Redesigning a minibinder against a single-stranded DNA-binding protein

The surface covered by the binder is a patch of β-strands, edged by loops, on a single-stranded DNA-binding protein from Ecdysozoa. Proteins of this family coat exposed single strands of DNA and protect them. The patch is mixed in character: greasy and aromatic side chains lie in its middle, with several arginines and a polar loop around them. The binder is a small helical protein of 92 residues. All structures and outcomes described here were predicted by computation and judged at the modelled interface; none was measured, and whether any of these designs binds is unknown.

Target sequence: MPKTFLFEALRATSQYTPRVEKSINQVTLLGRVGAEPQKRGSEEHPVVVFSLATHTNSRLTSGEVQQRTEWHRISVFKPLLRDAVYQYMGKGQRVFVQGRLMYGDIVDANGVQRSTTTIVADDVIFLSKSSAAAEPEVESA

Starting binder sequence: SEDEELDKQVKEIMENLGGLPVMIFVYYDDPEALFKKLANMSDKQLRKTFEKYPDDPEDLTDKTFKKYAKVFRKYADDPDRILSKLQKYLAQ

Here is the predicted structure of the unmutated complex.
Amino acid sequence: MPKTFLFEALRATSQYTPRVEKSINQVTLLGRVGAEPQKRGSEEHPVVVFSLATHTNSRLTSGEVQQRTEWHRISVFKPLLRDAVYQYMGKGQRVFVQGRLMYGDIVDANGVQRSTTTIVADDVIFLSKSSAAAEPEVESA
Amino acid sequence: SEDEELDKQVKEIMENLGGLPVMIFVYYDDPEALFKKLANMSDKQLRKTFEKYPDDPEDLTDKTFKKYAKVFRKYADDPDRILSKLQKYLAQ
Repeated sequence: MPKTFLFEALRATSQYTPRVEKSINQVTLLGRVGAEPQKRGSEEHPVVVFSLATHTNSRLTSGEVQQRTEWHRISVFKPLLRDAVYQYMGKGQRVFVQGRLMYGDIVDANGVQRSTTTIVADDVIFLSKSSAAAEPEVESA
Repeated sequence: SEDEELDKQVKEIMENLGGLPVMIFVYYDDPEALFKKLANMSDKQLRKTFEKYPDDPEDLTDKTFKKYAKVFRKYADDPDRILSKLQKYLAQ
């Protein structure tokens, strides 16, 4: 931890005790699922992974709208949530995700180190039904 | 108890080595084999691996490195126990 003049001055007195610094690691996403979720890890230590697309629209001076898509890797460890995502989530569903960023380095088959990231989900909320299950409840009235 | 001590050690590892447990579960097909491989690395190799995960590599002091390495090596032949704790922490 870098020290500041004020921190050093306070530390010189017998009454100062440094606090542990707070930090925030929180991601909130609303988007659509890119493909069926995949189970990874081992049978005893499973994780479910899916991709989530979010879009940013920009209007060019020509009036044309340009869309940029960002893909996010979501990893679900919580047992009940993980199992629900694996069983019920499908491509194209609109979901809300809240979680935290985690980074890792991997070594690919060629021995090249690559930085990678995943969002570890604290919550996933399904905001749309699959197209196969969607029937309007007022249709018969 | 030994289980309570492991819980504390896992919490500390998660707080200081951030993404390493995530890498084990998410990016490799066999978390148990990878953990055993890490636990059997030389100090030089294992320190290089650990140094990738703190925000500031200088935060991984010799004392802290030796503490975490000892925990990994203690469970080299029983990785499921520590892996279960690491995964439980990630699931909170």

On the target, the greasy part of the patch was formed by V47, F77, M102, I106, V107 and V120. R40, R73 and R82 supplied positive charge, and the loop from G41 to H45 bordered one side. In the starting model, the binder's second helix lay over the middle of this surface through V22, F25, V26 and Y27. Its last helix approached H45, P46 and F77 through D80, L83, Q87 and L90. A loop carrying K52 and Y53 reached G104, D105 and Q113. Each trial below is compared with the parent, meaning the best design up to that point.

Trial 1 made the edit Y53H, in the loop after the fourth helix. The tyrosine had rested on the target's G104 and formed a hydrogen bond to the backbone of D105. In silico, the Y53H variant's affinity improved over the parent's, and the edit was carried forward. The new histidine made no lasting contact with the target. Elsewhere, the binder's M23 gained contacts with I106 and T117, while V26 lost V47 and K52 lost D105. These mixed changes do not clearly explain the gain.

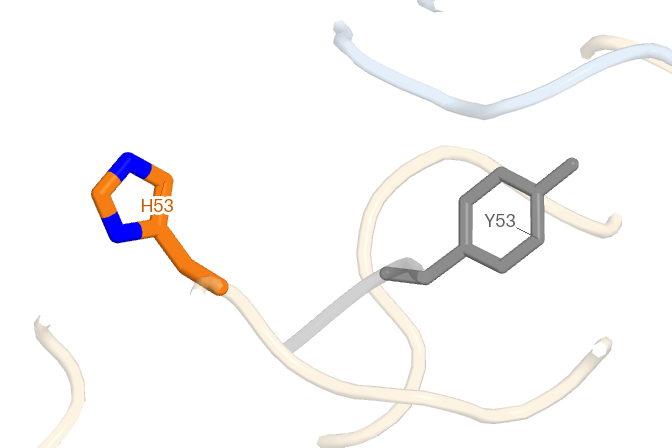
Close-up of Y53H, with the old side chain in gray and the new one in orange; the target is blue in these views, but none of its residues is close enough to be drawn. Each close-up shows one of several predicted models, with close polar atoms joined by dashes; a bond that most other predictions lack is treated as absent in the text.

Trial 2 made the edit Y27R in the middle of the second helix. In the parent, Y27 lay against R73, I106 and T116, with hydrogen bonds to R73, T116 and the backbone of T117. For Y27R, the model expected binding to fall by a wide margin, and the parent was kept. The arginine only brushed R114 and T116. A likely reason is charge: the edit placed a positive side chain in a region of the target that already held R73 and R114, and gave up the aromatic ring.

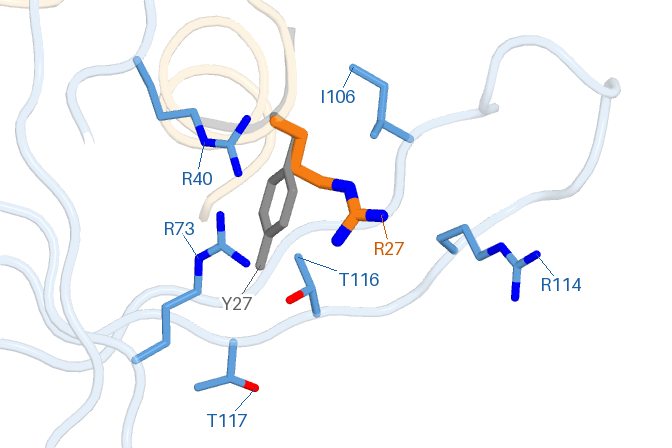
Close-up of Y27R with the target's R40, R73, I106, R114, T116 and T117.

Trial 3 made the edit F25Y, also in the second helix. F25 had sat against H45 and F77, and its backbone had paired with that of G41. The F25Y variant was tried, and its binding to the target dropped, per the model; the parent stood. The tyrosine now rested on G41 and no longer held its contacts with H45 and F77. The binder's P31 and E32 also lost their contacts with S42. The added hydroxyl probably made the side chain less suited to a greasy site beside F77.

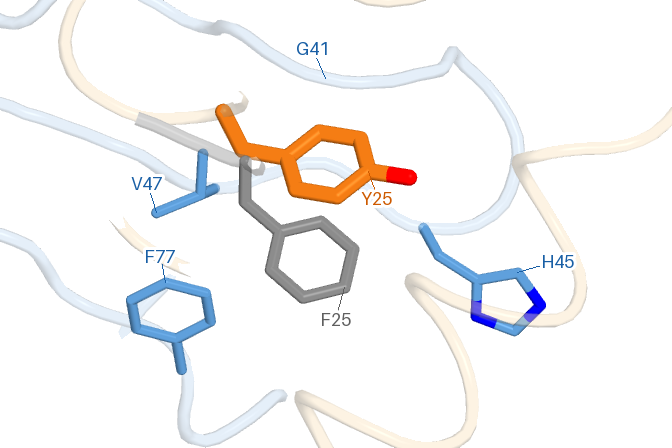
Close-up of F25Y with the target's G41, H45, V47 and F77.

Trial 4 combined Y27F with P31N. Y27 had the packing and hydrogen bonds described above, and P31, at the start of the third helix, lay against G41 and S42. In silico, the affinity of the Y27F, P31N variant declined steeply relative to the parent, which was retained. The model did not settle on a trustworthy placement for either new residue. Phenylalanine cannot make the hydrogen bonds of the tyrosine hydroxyl, but the pair was not separated, so the loss cannot be assigned to one edit.

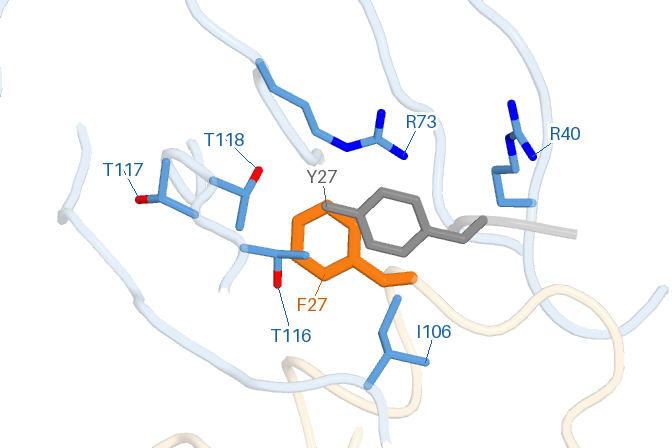
Close-up of Y27F with the target's R40, R73, I106, T116, T117 and T118.

Trial 5 combined Q87L with Q92Y at the end of the binder. Q87 had packed against H45 and F77 and formed hydrogen bonds to the backbone of H45 and P46, whereas Q92 had only grazed K78, R100 and D122. For Q87L, Q92Y, the model expected binding to fall sharply, and neither edit was kept. L87 still covered H45 and F77 but could not hydrogen-bond through its side chain, which may have contributed. Y92 found no lasting partner. Further away, V26 lost a backbone hydrogen bond to R40, so the share of each edit remained open.

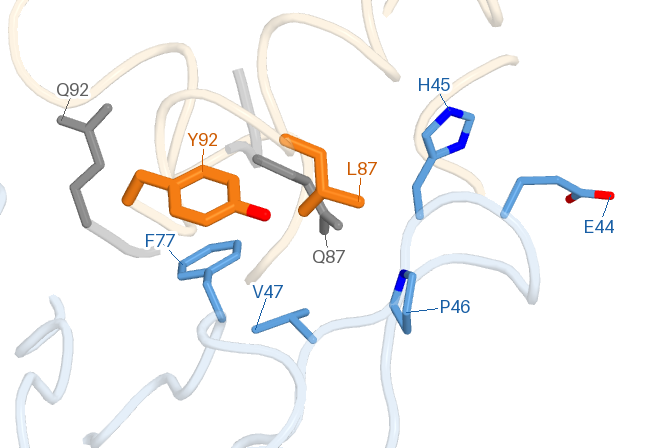
Close-up of Q87L and Q92Y with the target's E44, H45, P46, V47 and F77.

Trial 6 combined G18E, in the loop before the second helix, with M23T in that helix. G18 had only skimmed M102, while M23 had spread over Y103, G104, I106, T116 and T117. The G18E, M23T variant was tried, and its binding dropped, per the model, leaving the parent in place. E18 lay against M102, and T23 exchanged the broad packing of methionine for a hydrogen bond to the backbone of D105. Threonine is smaller and more polar, so lost greasy contact is a plausible cause, although G18E was not tested apart from it.

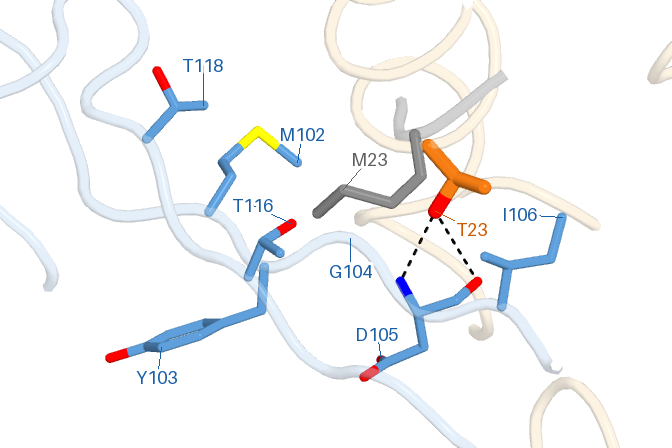
Close-up of M23T with the target's M102, Y103, G104, D105, I106, T116 and T118.

Trial 7 combined D80T with L90R in the last helix. D80 had formed a hydrogen bond to H45 while lying near the like-charged E44. L90 had packed against F77, and its backbone had bonded to R100. In silico, the affinity of the D80T, L90R variant fell far below that of the parent, and both edits were dropped. Neither new side chain could be placed with confidence. A charged arginine is a poor replacement for leucine against F77, which may account for part of the loss, but the edits were made together.

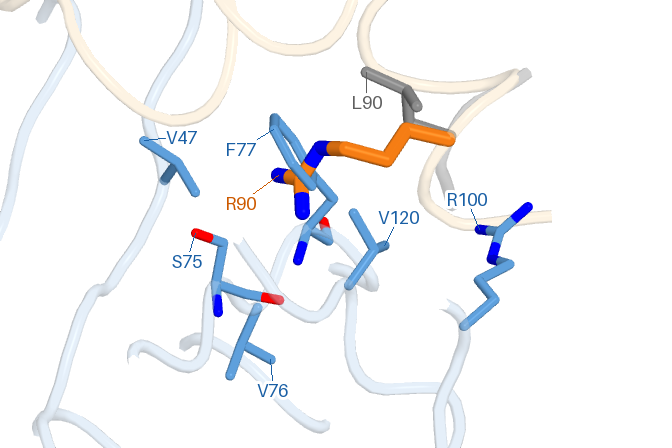
Close-up of L90R, laid onto the earlier design's pose, with the target's V47, S75, V76, F77, R100 and V120.

Trial 8 combined Y27L with D29W. Y27 still had its contacts with R73, I106, T116 and T117, and D29, in the loop after the second helix, formed a salt bridge with R40. For Y27L, D29W, the model expected binding to fall heavily, and the parent did not change. The positions of L27 and W29 were both uncertain in the model. The pair removed an aromatic ring near R73 and a negative charge near R40; either loss could matter, and this trial could not tell them apart.

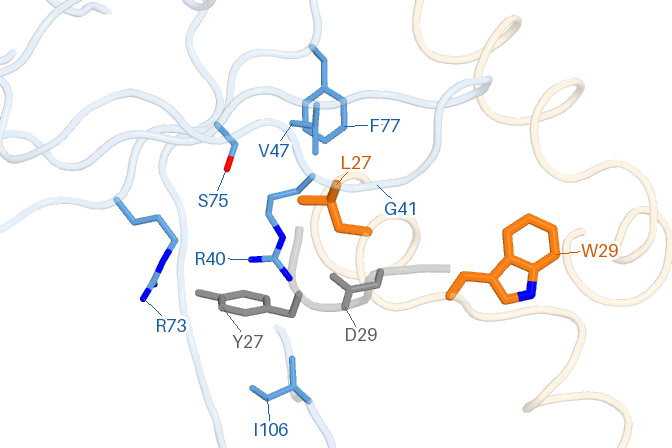
Close-up of Y27L and D29W, laid onto the earlier design's pose, with the target's R40, G41, V47, R73, S75, F77 and I106.

Trial 9 made the edit F25S. The phenylalanine had its packing on H45 and F77 and its backbone pairing with G41. The F25S variant was tried, and its binding dropped by a large amount, per the model; F25 was retained. No reliable pose emerged for the serine. The likely reason is size and polarity, since a small polar side chain cannot replace the greasy contact of a phenyl ring.

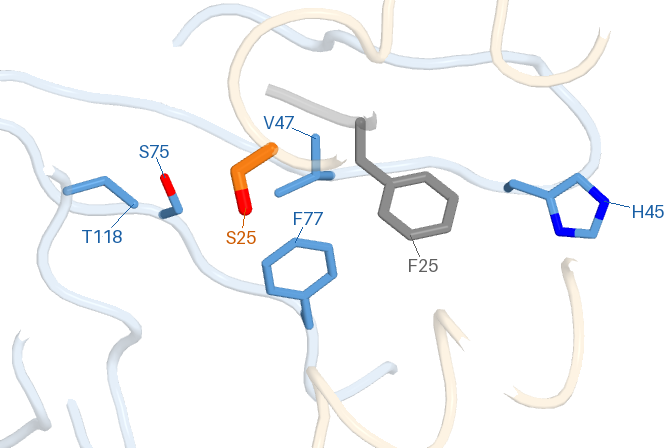
Close-up of F25S, laid onto the earlier design's pose, with the target's H45, V47, S75, F77 and T118.

Trial 10 combined Y27F with Q87Y. Y27 had both packed and hydrogen-bonded around R73 and T116, and Q87 had packed on H45 and F77 while bonding to the backbone of H45 and P46. In silico, the affinity of the Y27F, Q87Y variant improved over the parent's, and both edits were carried forward. F27 kept its packing on R73, I106 and T116 without the hydrogen bonds. Y87 covered H45, P46 and F77, and formed hydrogen bonds to R82 and the backbone of P46. The larger, aromatic yet polar side chain at 87 plausibly helped, but the two edits were not isolated.

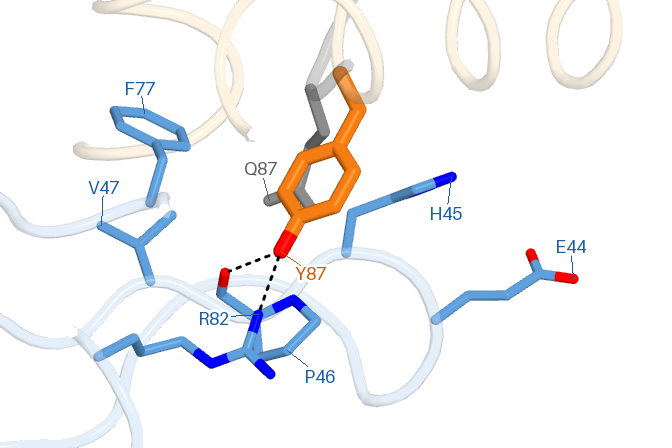
Close-up of Q87Y with the target's E44, H45, P46, V47, F77 and R82.

Trial 11 made the edit D80N. In this parent the aspartate touched H45 only lightly. For D80N, the model expected binding to hold, so the parent was left as it was. The asparagine made the same light contact with H45, and M23 gained one with T117. With so little resting on this side chain, the loss of its charge seems to have mattered little.

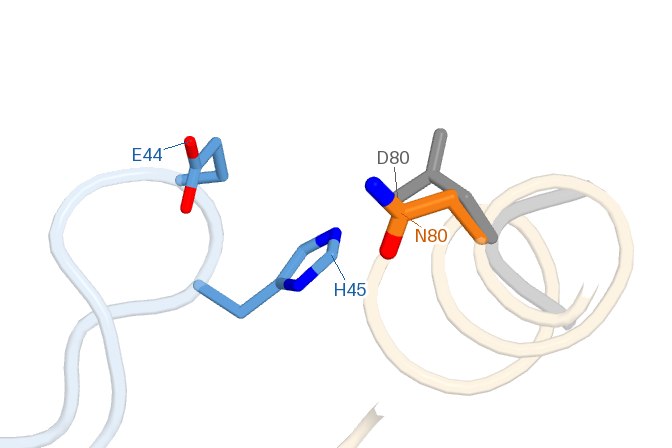
Close-up of D80N with the target's E44 and H45.

Trial 12 made the edit M23Y. M23 had lain against M102, Y103 and G104. The M23Y variant was tried, and its binding dropped severely, per the model; methionine was kept. Y23 moved to I106 and R114, and the whole binder shifted on the target. V22 lost F77 and V120, and F27 lost I106. The bulkier, more rigid side chain probably did not fit the space that methionine had occupied.

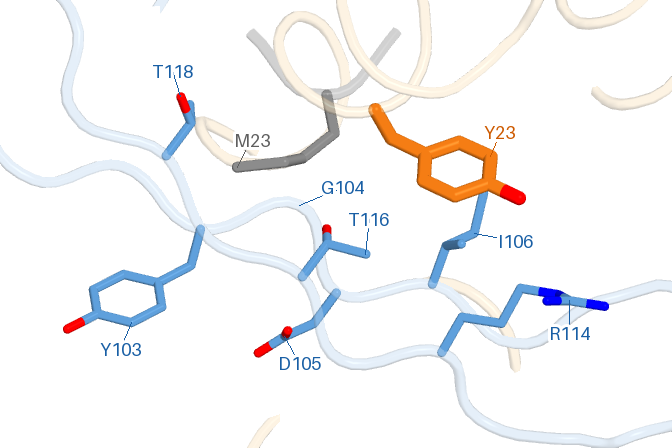
Close-up of M23Y with the target's Y103, G104, D105, I106, R114, T116 and T118.

Trial 13 made the edit L34A in the third helix, at a residue with no lasting contact with the target. In silico, the L34A variant's affinity improved over the parent's, and the edit was carried forward. A34 made no lasting contact either. Elsewhere, M23 regained I106, the backbone of F25 paired again with G41, and V26 reached V47. These gains agree with the better prediction, but they do not show how a change at position 34 produced them.

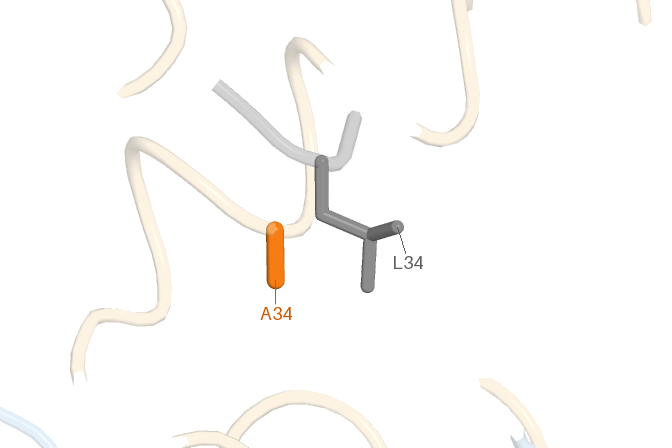
Close-up of L34A, with no target residue close enough to be drawn.

Trial 14 made the edit D29W on its own. D29 held its salt bridge with R40. For D29W, the model expected binding to fall, and the aspartate stayed. W29 merely touched G41. The simplest inference is that the negative charge was useful opposite R40, and that an uncharged tryptophan could not replace it.

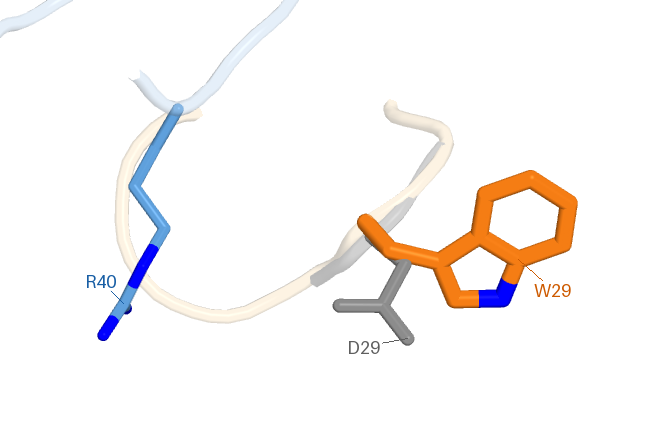
Close-up of D29W with the target's R40.

Trial 15 made the edit D80N in the new parent, where the aspartate lay near the like-charged E44. The variant was tried, and its binding held steady, per the model; the parent was unchanged. N80 formed a hydrogen bond to E44. Removing the like charge might have been expected to help, yet no clear benefit was predicted, and the contacts do not show why.

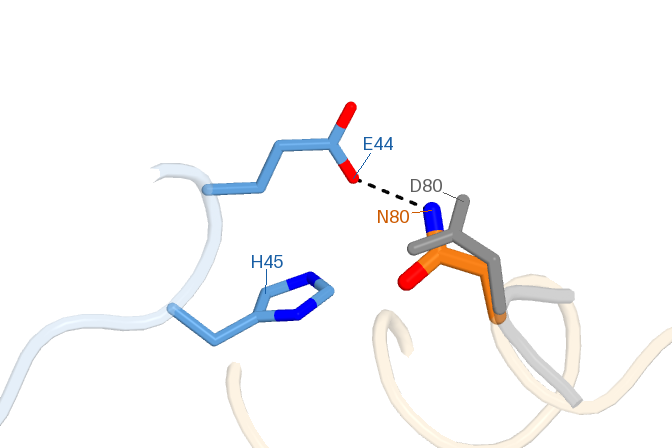
Close-up of D80N with the target's E44 and H45.

Trial 16 made the edit S84K, one helical turn further along the last helix. S84 had formed a hydrogen bond to H45. In silico, the S84K variant's affinity was on par with the parent's, and serine was kept. The lysine lay against H45 instead, while D80 gained a hydrogen bond to the same histidine. One set of polar contacts may simply have made up for another.

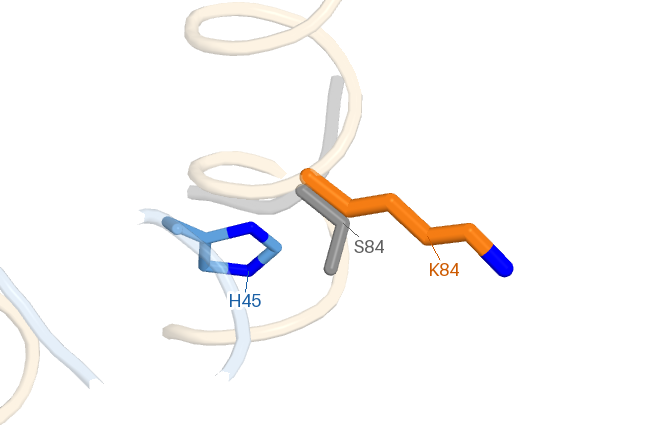
Close-up of S84K with the target's H45.

Trial 17 made the edit G18A. G18 had only slight contact with M102 and Y103. For G18A, the model expected binding to hold, and glycine was retained. A18 still grazed M102, but the neighbouring G19 lost its backbone pairing with Y103. The added methyl group is small, which fits the small effect.

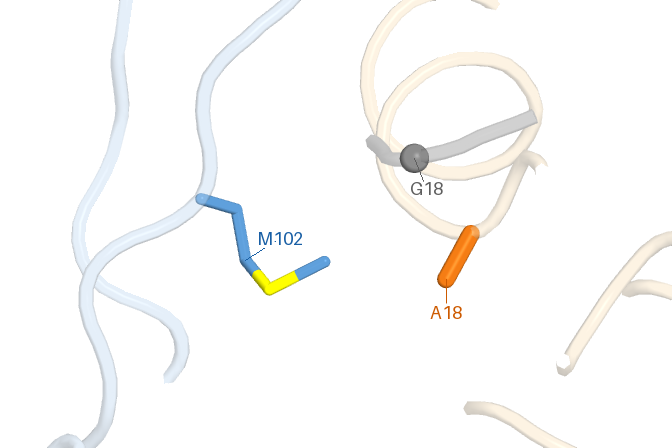
Close-up of G18A with the target's M102.

Trial 18 combined Y28F with Y87F. Y28, in the loop after the second helix, had lain against I106 and formed a hydrogen bond to the backbone of V107. Y87 had packed on H45, P46 and F77, with hydrogen bonds to R82 and the backbone of P46. The Y28F, Y87F variant was tried, and its binding dropped, per the model, so both tyrosines stayed. Both phenylalanines kept their packing but lost the hydrogen bonds. Those bonds were probably worth something, though their separate shares are unknown.

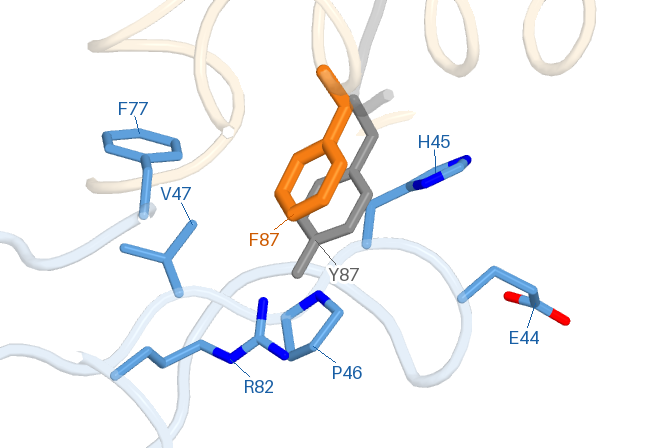
Close-up of Y87F with the target's E44, H45, P46, V47, F77 and R82.

Trial 19 combined F50L, in the fourth helix, with D56N, in the loop after it. Neither residue had a lasting contact with the target. In silico, the affinity of the F50L, D56N variant declined relative to the parent, and neither edit was kept. L50 and N56 also made no direct contact. F27 lost its contact with T118, but this alone does not explain the result or separate the two edits.

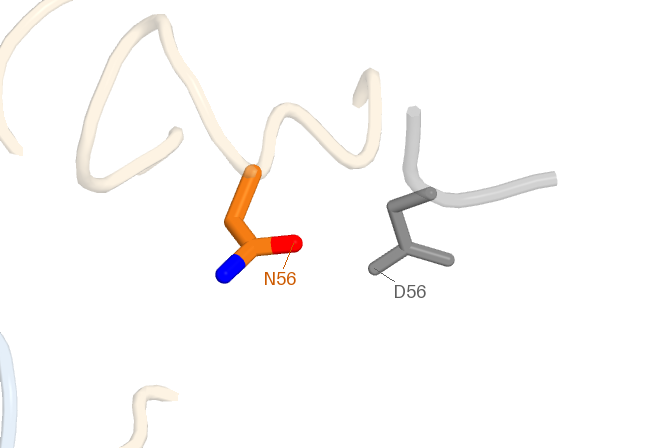
Close-up of D56N, with no target residue close enough to be drawn.

The best design overall was therefore the parent reached in trial 13, carrying Y53H, Y27F, Q87Y and L34A. Its predicted affinity was far better than that of the starting binder.

Final binder sequence: SEDEELDKQVKEIMENLGGLPVMIFVFYDDPEAAFKKLANMSDKQLRKTFEKHPDDPEDLTDKTFKKYAKVFRKYADDPDRILSKLYKYLAQ

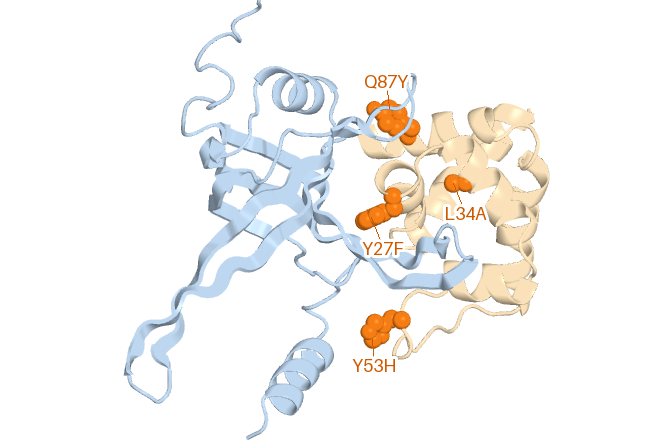
The whole final complex, with the target in pale blue, the binder in pale orange and the side chains that differ from the start as orange spheres.

Taken together, the predictions favor a binder that sets a greasy helix against the middle of this patch and places polar groups around it. Position 25 is best left as phenylalanine, against the target's H45 and F77; tyrosine was predicted to be worse there and serine much worse. Position 23 favors the flexible methionine beside M102, Y103 and G104. Tyrosine was strongly disfavored, and threonine did poorly in a pair. At position 27, near R73, I106 and T116, arginine should be avoided. Phenylalanine was accepted together with Q87Y but not with P31N, so its own effect is unsettled.

Around the edge, the predictions favor a negative charge at position 29 to meet R40, since tryptophan alone lowered the predicted binding. At position 87, tyrosine appears well suited to H45, P46, F77 and R82 because it combines an aromatic ring with a hydrogen-bonding group; leucine and phenylalanine each fared worse, though always alongside another edit. Leucine at position 90 is a sensible partner for F77, but its replacement was tested only in a pair. Positions 18, 80 and 84 tolerated the single edits G18A, D80N and S84K, and offer little predicted gain from them. Finally, Y53H and L34A improved the prediction without direct contacts of their own, so residues away from the interface deserve testing too, with less confidence about the reason.